# Fitting a minibinder to ribosomal RNA methyltransferase H

An arginine projects from one helix of our target, ribosomal RNA large subunit methyltransferase H from Desulfovibrionales. Around it lie a glutamate, aromatic rings and hydrophobic side chains. What should a 67-residue minibinder offer such a surface? Every structure and binding outcome here is a prediction from modeled complexes, not a measurement.

Target sequence, possibly a single domain: MRGIKIVLVGRFQKGFFREAFDFYLQRVRKVTQAEVVEVKEVRHRDPDLRMQKEGENILARLGPRDLLLVMDEKGTALGSGSMARELSRWEEDPGCVPCFVVGGAYGLSENVRSRADRLIGLGPMTLPHELAAVVLMEQIYRAQCISRGHPYHH

Starting binder: GPLDLEPAIGLDGNARYVVILREMTRHFFDPSSPAAKEANRILDEAAREDSEAKIAEAVAVLLKAQQ

Modelled complex:
């Protein structure tokens, strides 16, 4: 079993978004090795410098086989079937580990976006990054359900 | 009762987010609280209107109440 990596910026605070994230993560982990990597939030009054430093920290946590999948508003929107097909294809590739990145409160810097192997759209940028992380985990779990023939949306 | 997001798995688009946010609201808030009432009202509108903007509004209400 290969595995996936989920990179989050900042401490994922205790509360209902964290519990919802863990709900899906627990289910994902029943069939896939899933590593959650929390990159430190950078404190700086200039949002662009915060994003750039956070981006450097994200890129420093990547391994040579990590396929960098960046959650971005301008990314390709994937329906549930398309996500299931892409995730299955990535998991079958012995040369890569799918590595999903959710940016911090200010988003992601250009150095992360330009390094991305894929930009994936989850919704508008107005959604807070905590909900984006929950939606990402739900989409990964949904993709696993589709691949295994479990009941899902119709 | 315990958090249960299984009902969202069969849904797509804004319906998925509405179900997720309703269950989170039910789990973390007293149903009579101002935050729960406002979030649920906005989520009813979001579902009826198929509105991404109303989803974002409901999230803002819940985040404010959490802080």
């Amino acid at each position: 079993m290969r595995g996936i990596k989920i990179v989050l910026v900042g401490r994922f605070q205790k509360g209902f978004f964290r519990e919802a994230f863990d709900f899906y993560l627990q289910r994902v982990r029943k069939v896939t090795q899933a590593e959650v990597v929390e990159v430190k939030e950078v404190r700086h009054r200039d949002p662009d410098l915060r994003m750039q430093k956070e981006g450097e920290n994200i890129l420093a946590r990547l391994g040579p086989r990590d396929l960098l999948l960046v959650m971005d508003e301008k990314g390709t929107a994937l329906g549930s079937g398309s996500m299931a097909r892409e995730l299955s294809r990535w998991e079958e590739d012995p040369g890569c580990v799918p590595c999903f990145v959710v940016g911090g409160a200010y988003g992601l810097s250009e150095n992360v976006r330009s390094r991305a192997d894929r930009l994936i759209g989850l919704g508008p940028m107005t959604l807070p990054h905590e909900l984006a992380a929950v939606v990402l985990m739900e989409q990964i779990y949904r993709a696993q359900c589709i691949s295994r023939g479990h009941p899902y949306h119709h | 009762g315990p958090l249960d997001l299984e009902p969202a798995i069969g849904l797509d688009g804004n319906a998925r987010y509405v179900v997720i946010l309703r269950e989170m609201t039910r789990h973390f808030f007293d149903p009579s609280s101002p935050a729960a009432k406002e979030a649920n009202r906005i989520l009813d509108e979001a579902a009826r209107e198929d509105s991404e903007a109303k989803i974002a509004e409901a999230v803002a209400v819940l985040l404010k109440a959490q802080q």

Each mutant carries substitutions in the binder and is compared with the current lead, initially the starting design.

## 1. Positions 8, 12 and 20

Do Ala8→Met, Asp12→Arg and Ile20→Leu make the binder less effective?

Result: No, it is predicted to be about equally effective, and the lead stays. Leu20 settles against target Leu131 and Val135, but position 8 loses its backbone hydrogen bond to target Arg142, and Arg12 finds no steady partner. The pose shifts, and gains may offset losses.

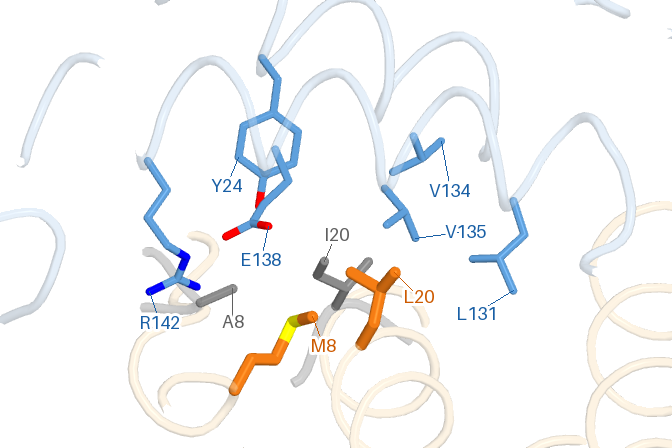
Ile20→Leu and Ala8→Met near target Leu131, Val135 and Arg142, with old side chains gray, new ones orange and target residues blue. Throughout, dashed lines are the polar contacts of just the one model drawn; the discussion ignores those that don't recur across predictions.

## 2. Positions 5, 24 and 59

Is the mutant with Leu5→Pro, Met24→Pro and Val59→Ser predicted to bind better?

Result: No, worse, with no reliable pose. All three original side chains cover hydrophobic surface, including target Phe23, Phe16 and Leu131, respectively. Proline probably disrupts helix 2 at position 24, and serine is a polar replacement for valine.

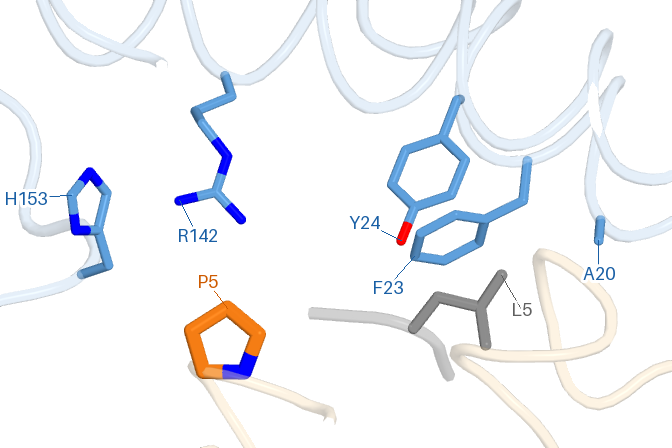
Leu5→Pro, overlaid on the earlier pose, beside target Ala20, Phe23 and Tyr24.

## 3. Positions 4, 52 and 62

Are Asp4→Asn, Glu52→Leu and Leu62→Ser likely to strengthen binding?

Result: Yes, the prediction improves, and this becomes the current lead. Glu52 only grazed the target, whereas Leu52 lies against target Met125 and Leu127. That hydrophobic match is a plausible cause, though untested alone. Positions 4 and 62 keep their partners, and binder Glu6 gains a hydrogen bond to target Tyr141.

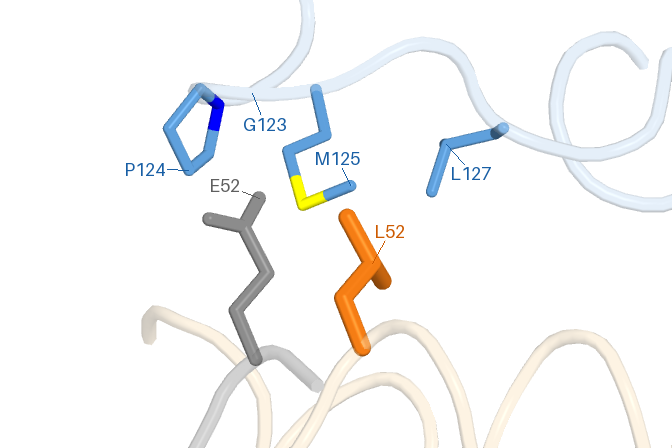
Glu52→Leu beside target Met125 and Leu127.

## 4. Positions 5, 16 and 28

Do Leu5→Met, Arg16→Trp and Phe28→Leu make the binder less effective?

Result: Yes, far less, by prediction. The complex becomes uncertain. Binder Arg16 forms a salt bridge with target Glu138, which tryptophan cannot replace. The other substitutions reshape side chains resting on target Phe23 and Phe16, so they may contribute.

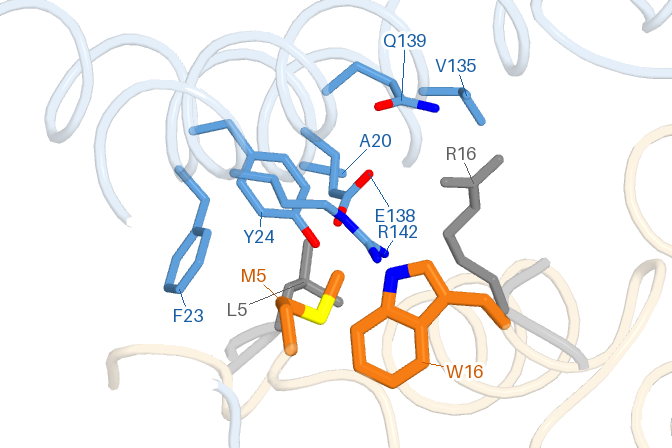
Arg16→Trp and Leu5→Met, overlaid on the earlier pose, near target Glu138, Arg142 and Phe23.

## 5. Positions 52 and 62

Is the mutant with Leu52→Tyr and Ser62→Leu predicted to be the better binder?

Result: No, it is predicted worse, and its placement is unclear. Leucine at 62 merely restores the starting residue beside target Phe16. Suspicion therefore falls on tyrosine, perhaps too bulky for the spot beside target Met125 and Leu127.

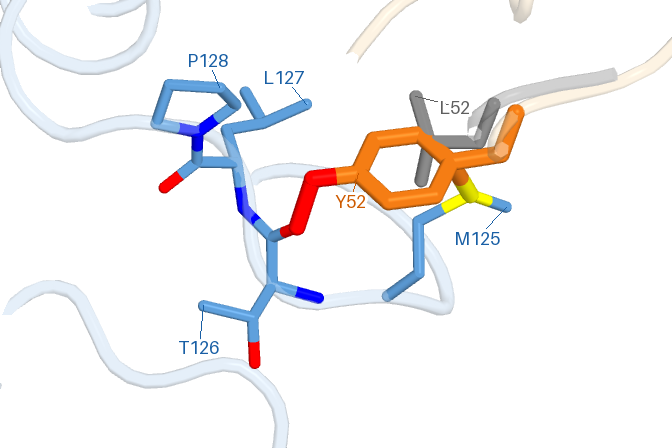
Leu52→Tyr near target Met125, Leu127 and Pro128.

## 6. Positions 4 and 28

Are Asn4→Asp and Phe28→His likely to strengthen binding?

Result: No, they are probably neutral, and the lead is unchanged. Histidine, also a flat ring, preserves contact with target Gly15, Phe16 and Glu19 and adds a hydrogen bond to Glu19. Position 4 still only brushes target Phe23. An extra hydrogen bond need not improve a design.

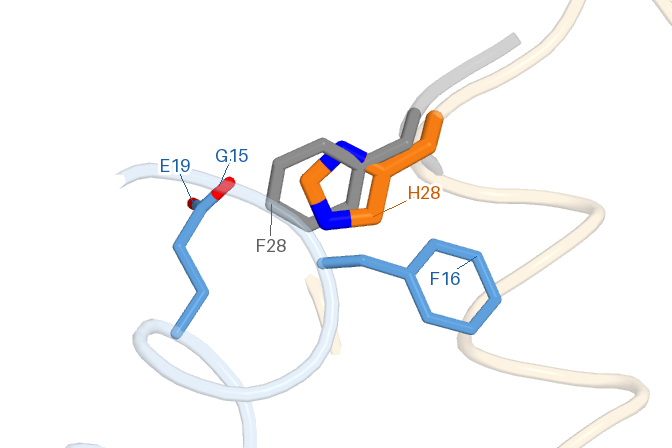
Phe28→His beside target Gly15, Phe16 and Glu19.

## 7. Positions 9, 16 and 24

Do Ile9→Glu, Arg16→Ala and Met24→Phe reduce the binder's effectiveness?

Result: Yes, the predicted loss is large, and no dependable pose emerges. Glutamate puts charge where isoleucine meets target Tyr141 and Tyr152. Alanine cannot bridge to target Glu138, and a rigid ring may fit poorly where methionine nestles against target Phe16 and Phe17.

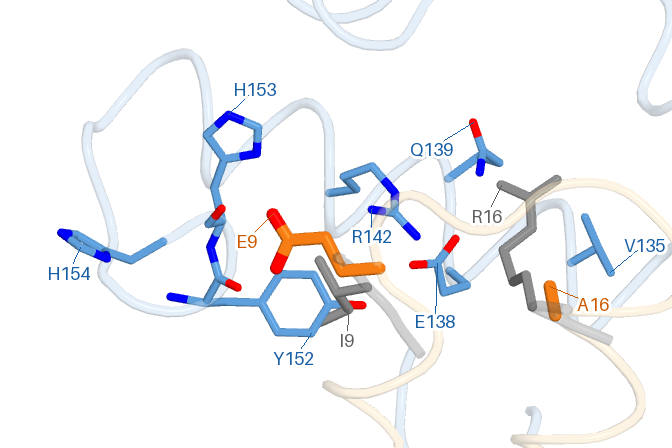
Ile9→Glu and Arg16→Ala near target Glu138, Arg142 and Tyr152.

## 8. Positions 28, 59 and 62

Is the mutant with Phe28→Tyr, Val59→Gln and Ser62→Trp predicted to bind better?

Result: No, far worse, without a trustworthy complex. Binder Val59 sits among target Phe17, Pro128 and Leu131, an unpromising home for polar glutamine. The larger side chains at 28 and 62 could also crowd target Phe16.

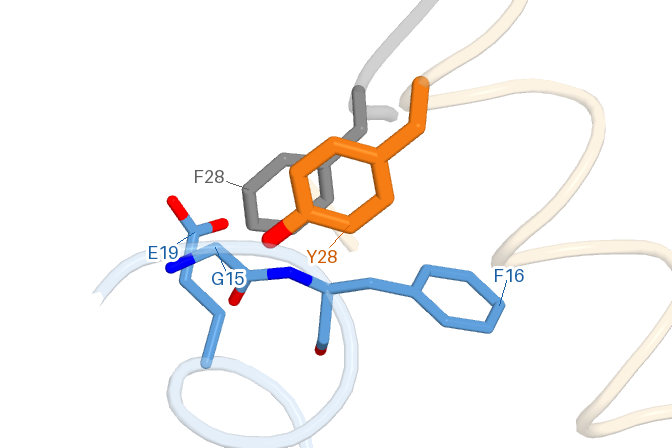
Phe28→Tyr beside target Gly15, Phe16 and Glu19.

## 9. Positions 20, 27 and 52

Are Ile20→Phe, His27→Leu and Leu52→Asn likely to strengthen binding?

Result: No, they probably weaken it greatly, and the pose is unresolved. Leucine cannot make binder His27's hydrogen bond to target Glu19, and asparagine is a poor match for target Met125 and Leu127. Phenylalanine may overfill the space near target Tyr24 and Val134.

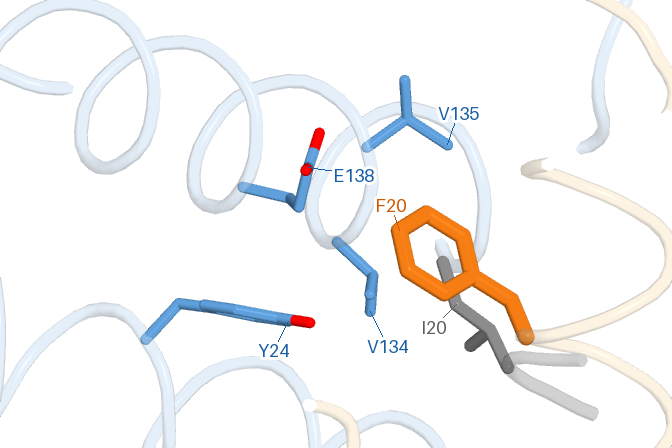
Ile20→Phe near target Tyr24, Val134 and Val135.

## 10. Positions 6, 10 and 16

Do Glu6→Thr, Gly10→Leu and Arg16→His make the binder less effective?

Result: Yes, it is predicted to be much less effective, and cannot be placed reliably. The salt bridges from Glu6 to target Arg27 and from Arg16 to target Glu138 are both at stake: threonine is uncharged, and histidine is short and mostly neutral. Leucine adds bulk near target Tyr152.

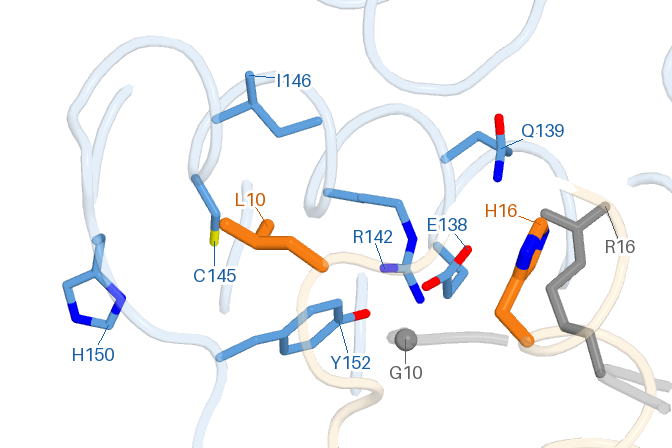
Arg16→His and Gly10→Leu near target Glu138, Arg142 and Tyr152.

## 11. Positions 21, 28 and 29

Is the mutant with Leu21→Glu, Phe28→Lys and Phe29→Thr the better predicted binder?

Result: No, it is far worse in the prediction, with no settled pose. The original residues cover target Phe16 and Phe17. Charged or polar replacements probably leave those rings without suitable partners.

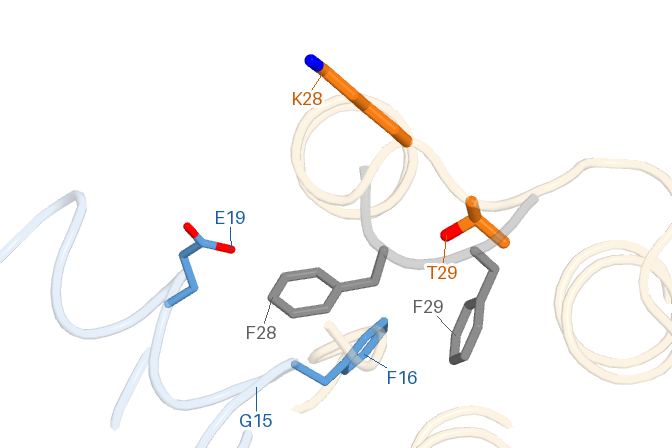
Phe28→Lys and Phe29→Thr, overlaid on the earlier pose, beside target Phe16 and Glu19.

## 12. Positions 16 and 24

Are Arg16→Phe and Met24→Asn likely to strengthen binding?

Result: No, they probably weaken it sharply, leaving the complex in doubt. The chemistry looks reversed: a hydrophobic ring replaces the partner of target Glu138, and a polar amide replaces the partner of target Phe16, Phe17 and Ala20. Either could explain the loss.

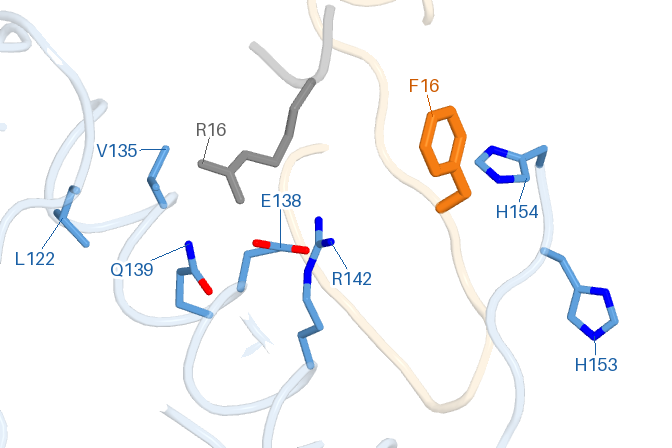
Arg16→Phe, overlaid on the earlier pose, near target Glu138, Gln139 and Arg142.

## 13. Positions 17 and 63

Do Tyr17→Lys and Leu63→Phe make the binder less effective?

Result: Yes, predicted binding falls, and the pose is uncertain. Binder Tyr17 lies against target Leu127 and Val135 and hydrogen-bonds to the backbone of target Leu122. Lysine brings charge to this hydrophobic patch, while Phe63 may crowd target Phe17.

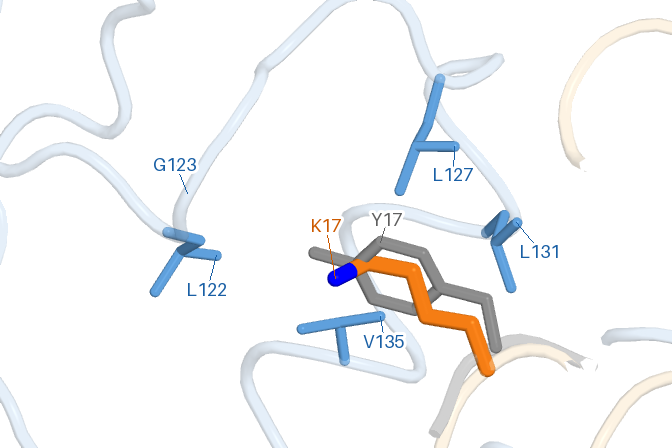
Tyr17→Lys among target Leu122, Leu127 and Val135.

## 14. Positions 6, 21 and 24

Is the mutant with Glu6→Trp, Leu21→Met and Met24→Arg predicted to bind better?

Result: No, much worse, with no convincing placement. Tryptophan forfeits the salt bridge to target Arg27, and arginine puts charge against target Phe16 and Phe17. Met21, also beside target Phe17, looks milder, but its effect cannot be separated.

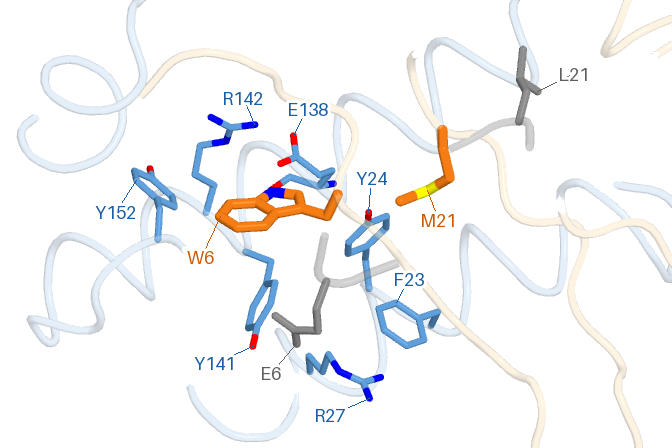
Glu6→Trp and Leu21→Met, overlaid on the earlier pose, with target Phe23, Arg27 and Tyr141.

## 15. Positions 5, 12 and 29

Are Leu5→Phe, Asp12→Trp and Phe29→Met likely to strengthen binding?

Result: No, they probably weaken it, and the modeled pose is unreliable. Asp12 pairs with target Arg142 in the lead, but mutant 1 tolerated replacing it in the starting design. The altered shapes at 5 and 29, against target Phe23 and Phe16, may therefore matter too.

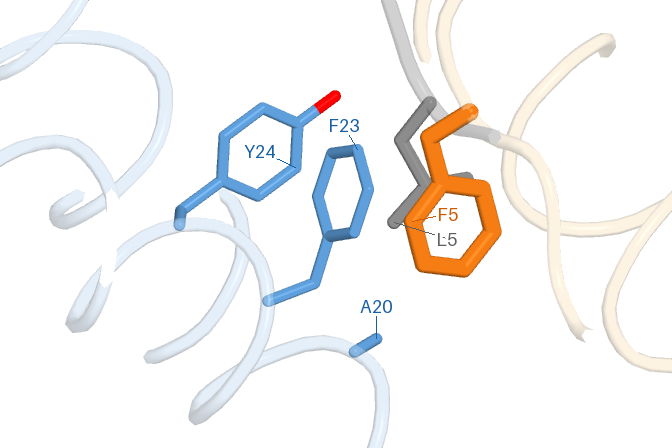
Leu5→Phe beside target Ala20, Phe23 and Tyr24.

## 16. Positions 10, 56 and 62

Do Gly10→Asp, Ala56→Asn and Ser62→Leu make the binder less effective?

Result: No, it is predicted to be far more effective and becomes the current lead. Asp10 hydrogen-bonds to target Ser80 and to the backbone of Ser80 and Gly81. Asn56 only skims target Pro128, while Leu62 keeps contact with target Phe16.

The pose shifts: the binder's N-terminal segment gives up contacts with target Glu19, Ala20 and Phe23 and makes backbone hydrogen bonds with target Tyr152 and His154. These new bonds may help, but no substitution earns sole credit. Ser62→Leu, after all, also appeared in the unsuccessful mutant 5.

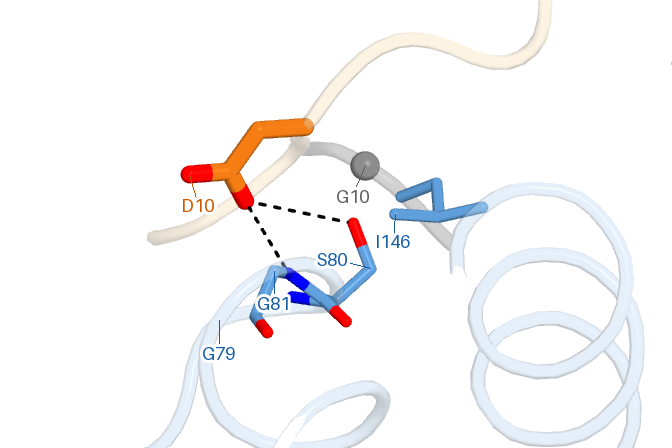
Gly10→Asp near target Ser80 and Gly81, with the old binder overlaid on the new pose.

## 17. Positions 15 and 28

Is the mutant with Ala15→Glu and Phe28→His predicted to be the better binder?

Result: Yes, predicted better, so it takes the lead. Position 15 has no steady target contact before or after. His28 keeps target Phe16 but loses phenylalanine's contacts with target Glu19, Ala20 and Phe23, which binder Leu3 and Leu5 reclaim as the pose shifts again. The backbone bonds to target Tyr152 and His154 disappear.

These contacts do not clearly explain the gain. Phe28→His was part of a neutral pair in mutant 6, so context may matter.

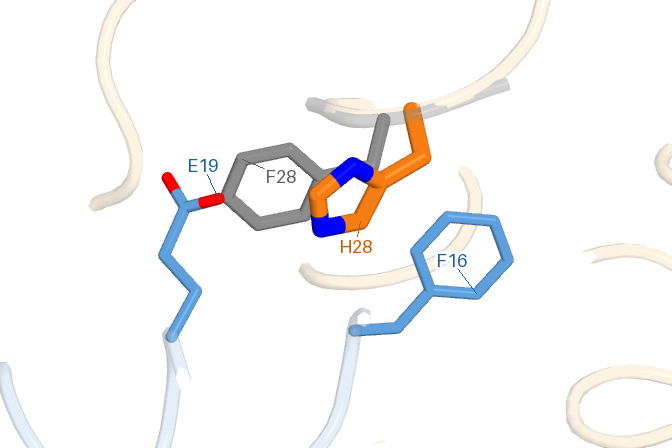
Phe28→His beside target Phe16 and Glu19, with the old binder overlaid on the new pose.

## 18. Positions 9 and 10

Are Ile9→Val and Asp10→Arg likely to strengthen binding?

Result: Yes, likely, and both are carried forward. Valine loses contact with target Tyr152 but retains target Glu138, Tyr141 and the backbone hydrogen bond to Arg142. Asp10 by now rests against target Tyr152, as does Arg10. Arginine can interact favorably with an aromatic ring, but the contacts leave the cause open.

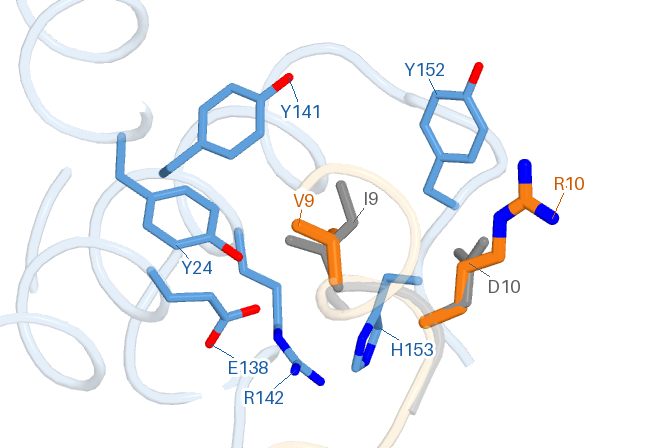
Ile9→Val and Asp10→Arg near target Tyr141, Arg142 and Tyr152.

## 19. Positions 3 and 17

Do Leu3→Ile and Tyr17→Glu make the binder less effective?

Result: Yes, far less in the prediction, so the lead stays. Ile3 only grazes target Glu19, which leucine lay against. Glu17 loses target Leu127 and holds a charge beside target Leu131 and Val135, a probable penalty that echoes lysine at this position. Binder helix 4 also sheds contacts, including Val59's with target Leu131.

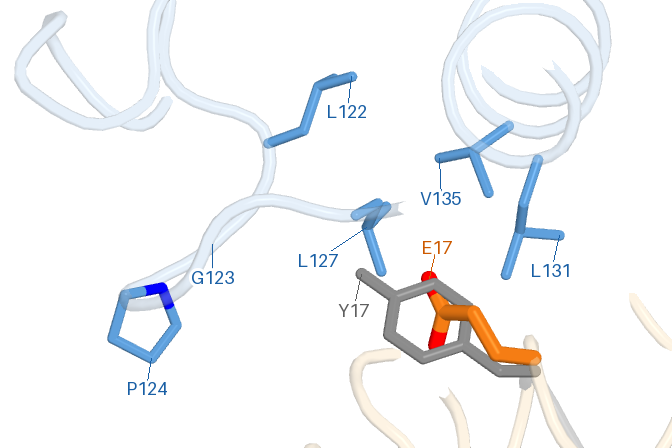
Tyr17→Glu among target Leu127, Leu131 and Val135.

## What does this target want?

The best design is mutant 18, predicted to bind far better than the start, with a confidently modeled interface. It carries Asp4→Asn, Ile9→Val, Gly10→Arg, Ala15→Glu, Phe28→His, Glu52→Leu and Ala56→Asn.

Final binder: GPLNLEPAVRLDGNERYVVILREMTRHHFDPSSPAAKEANRILDEAAREDSLAKINEAVAVLLKAQQ

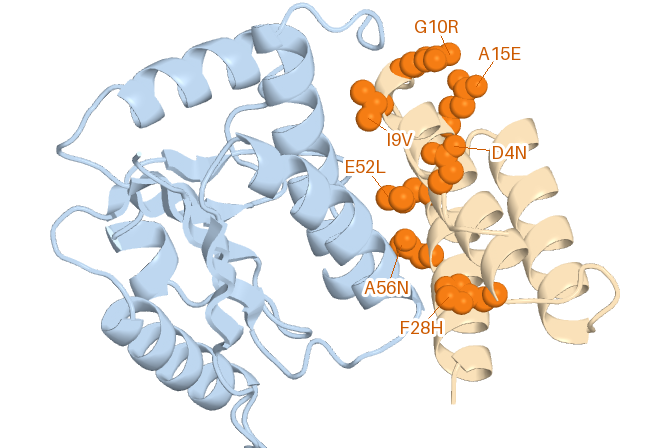
The final complex, with the target pale blue, the binder pale orange and side chains that differ from the start as orange spheres.

The predictions favor hydrophobic cover for target Phe16 and Phe17, supplied by binder Leu21, Met24, Phe29, Val59, Leu62 and Leu63, with a histidine ring accepted at 28. They also favor Leu5 against target Phe23 and Tyr24, and Tyr17 against target Leu127, Leu131 and Val135. Leu52 arrived with a gain but makes no clear contact in the final model.

Among polar contacts, they favor Glu6 opposite target Arg27, Arg16 opposite target Glu138, and His27 beside target Glu19. Target Arg142 is held by the binder's backbone at 8, 9 and 11 and by Asp12, with a compact hydrophobic side chain at 9.

Because the substitutions came in groups, each preference is an inference. Still, the predictions argue against charge at binder positions 17, 21 and 24, polar residues at 59, proline in helix 2, and giving up Glu6 or Arg16.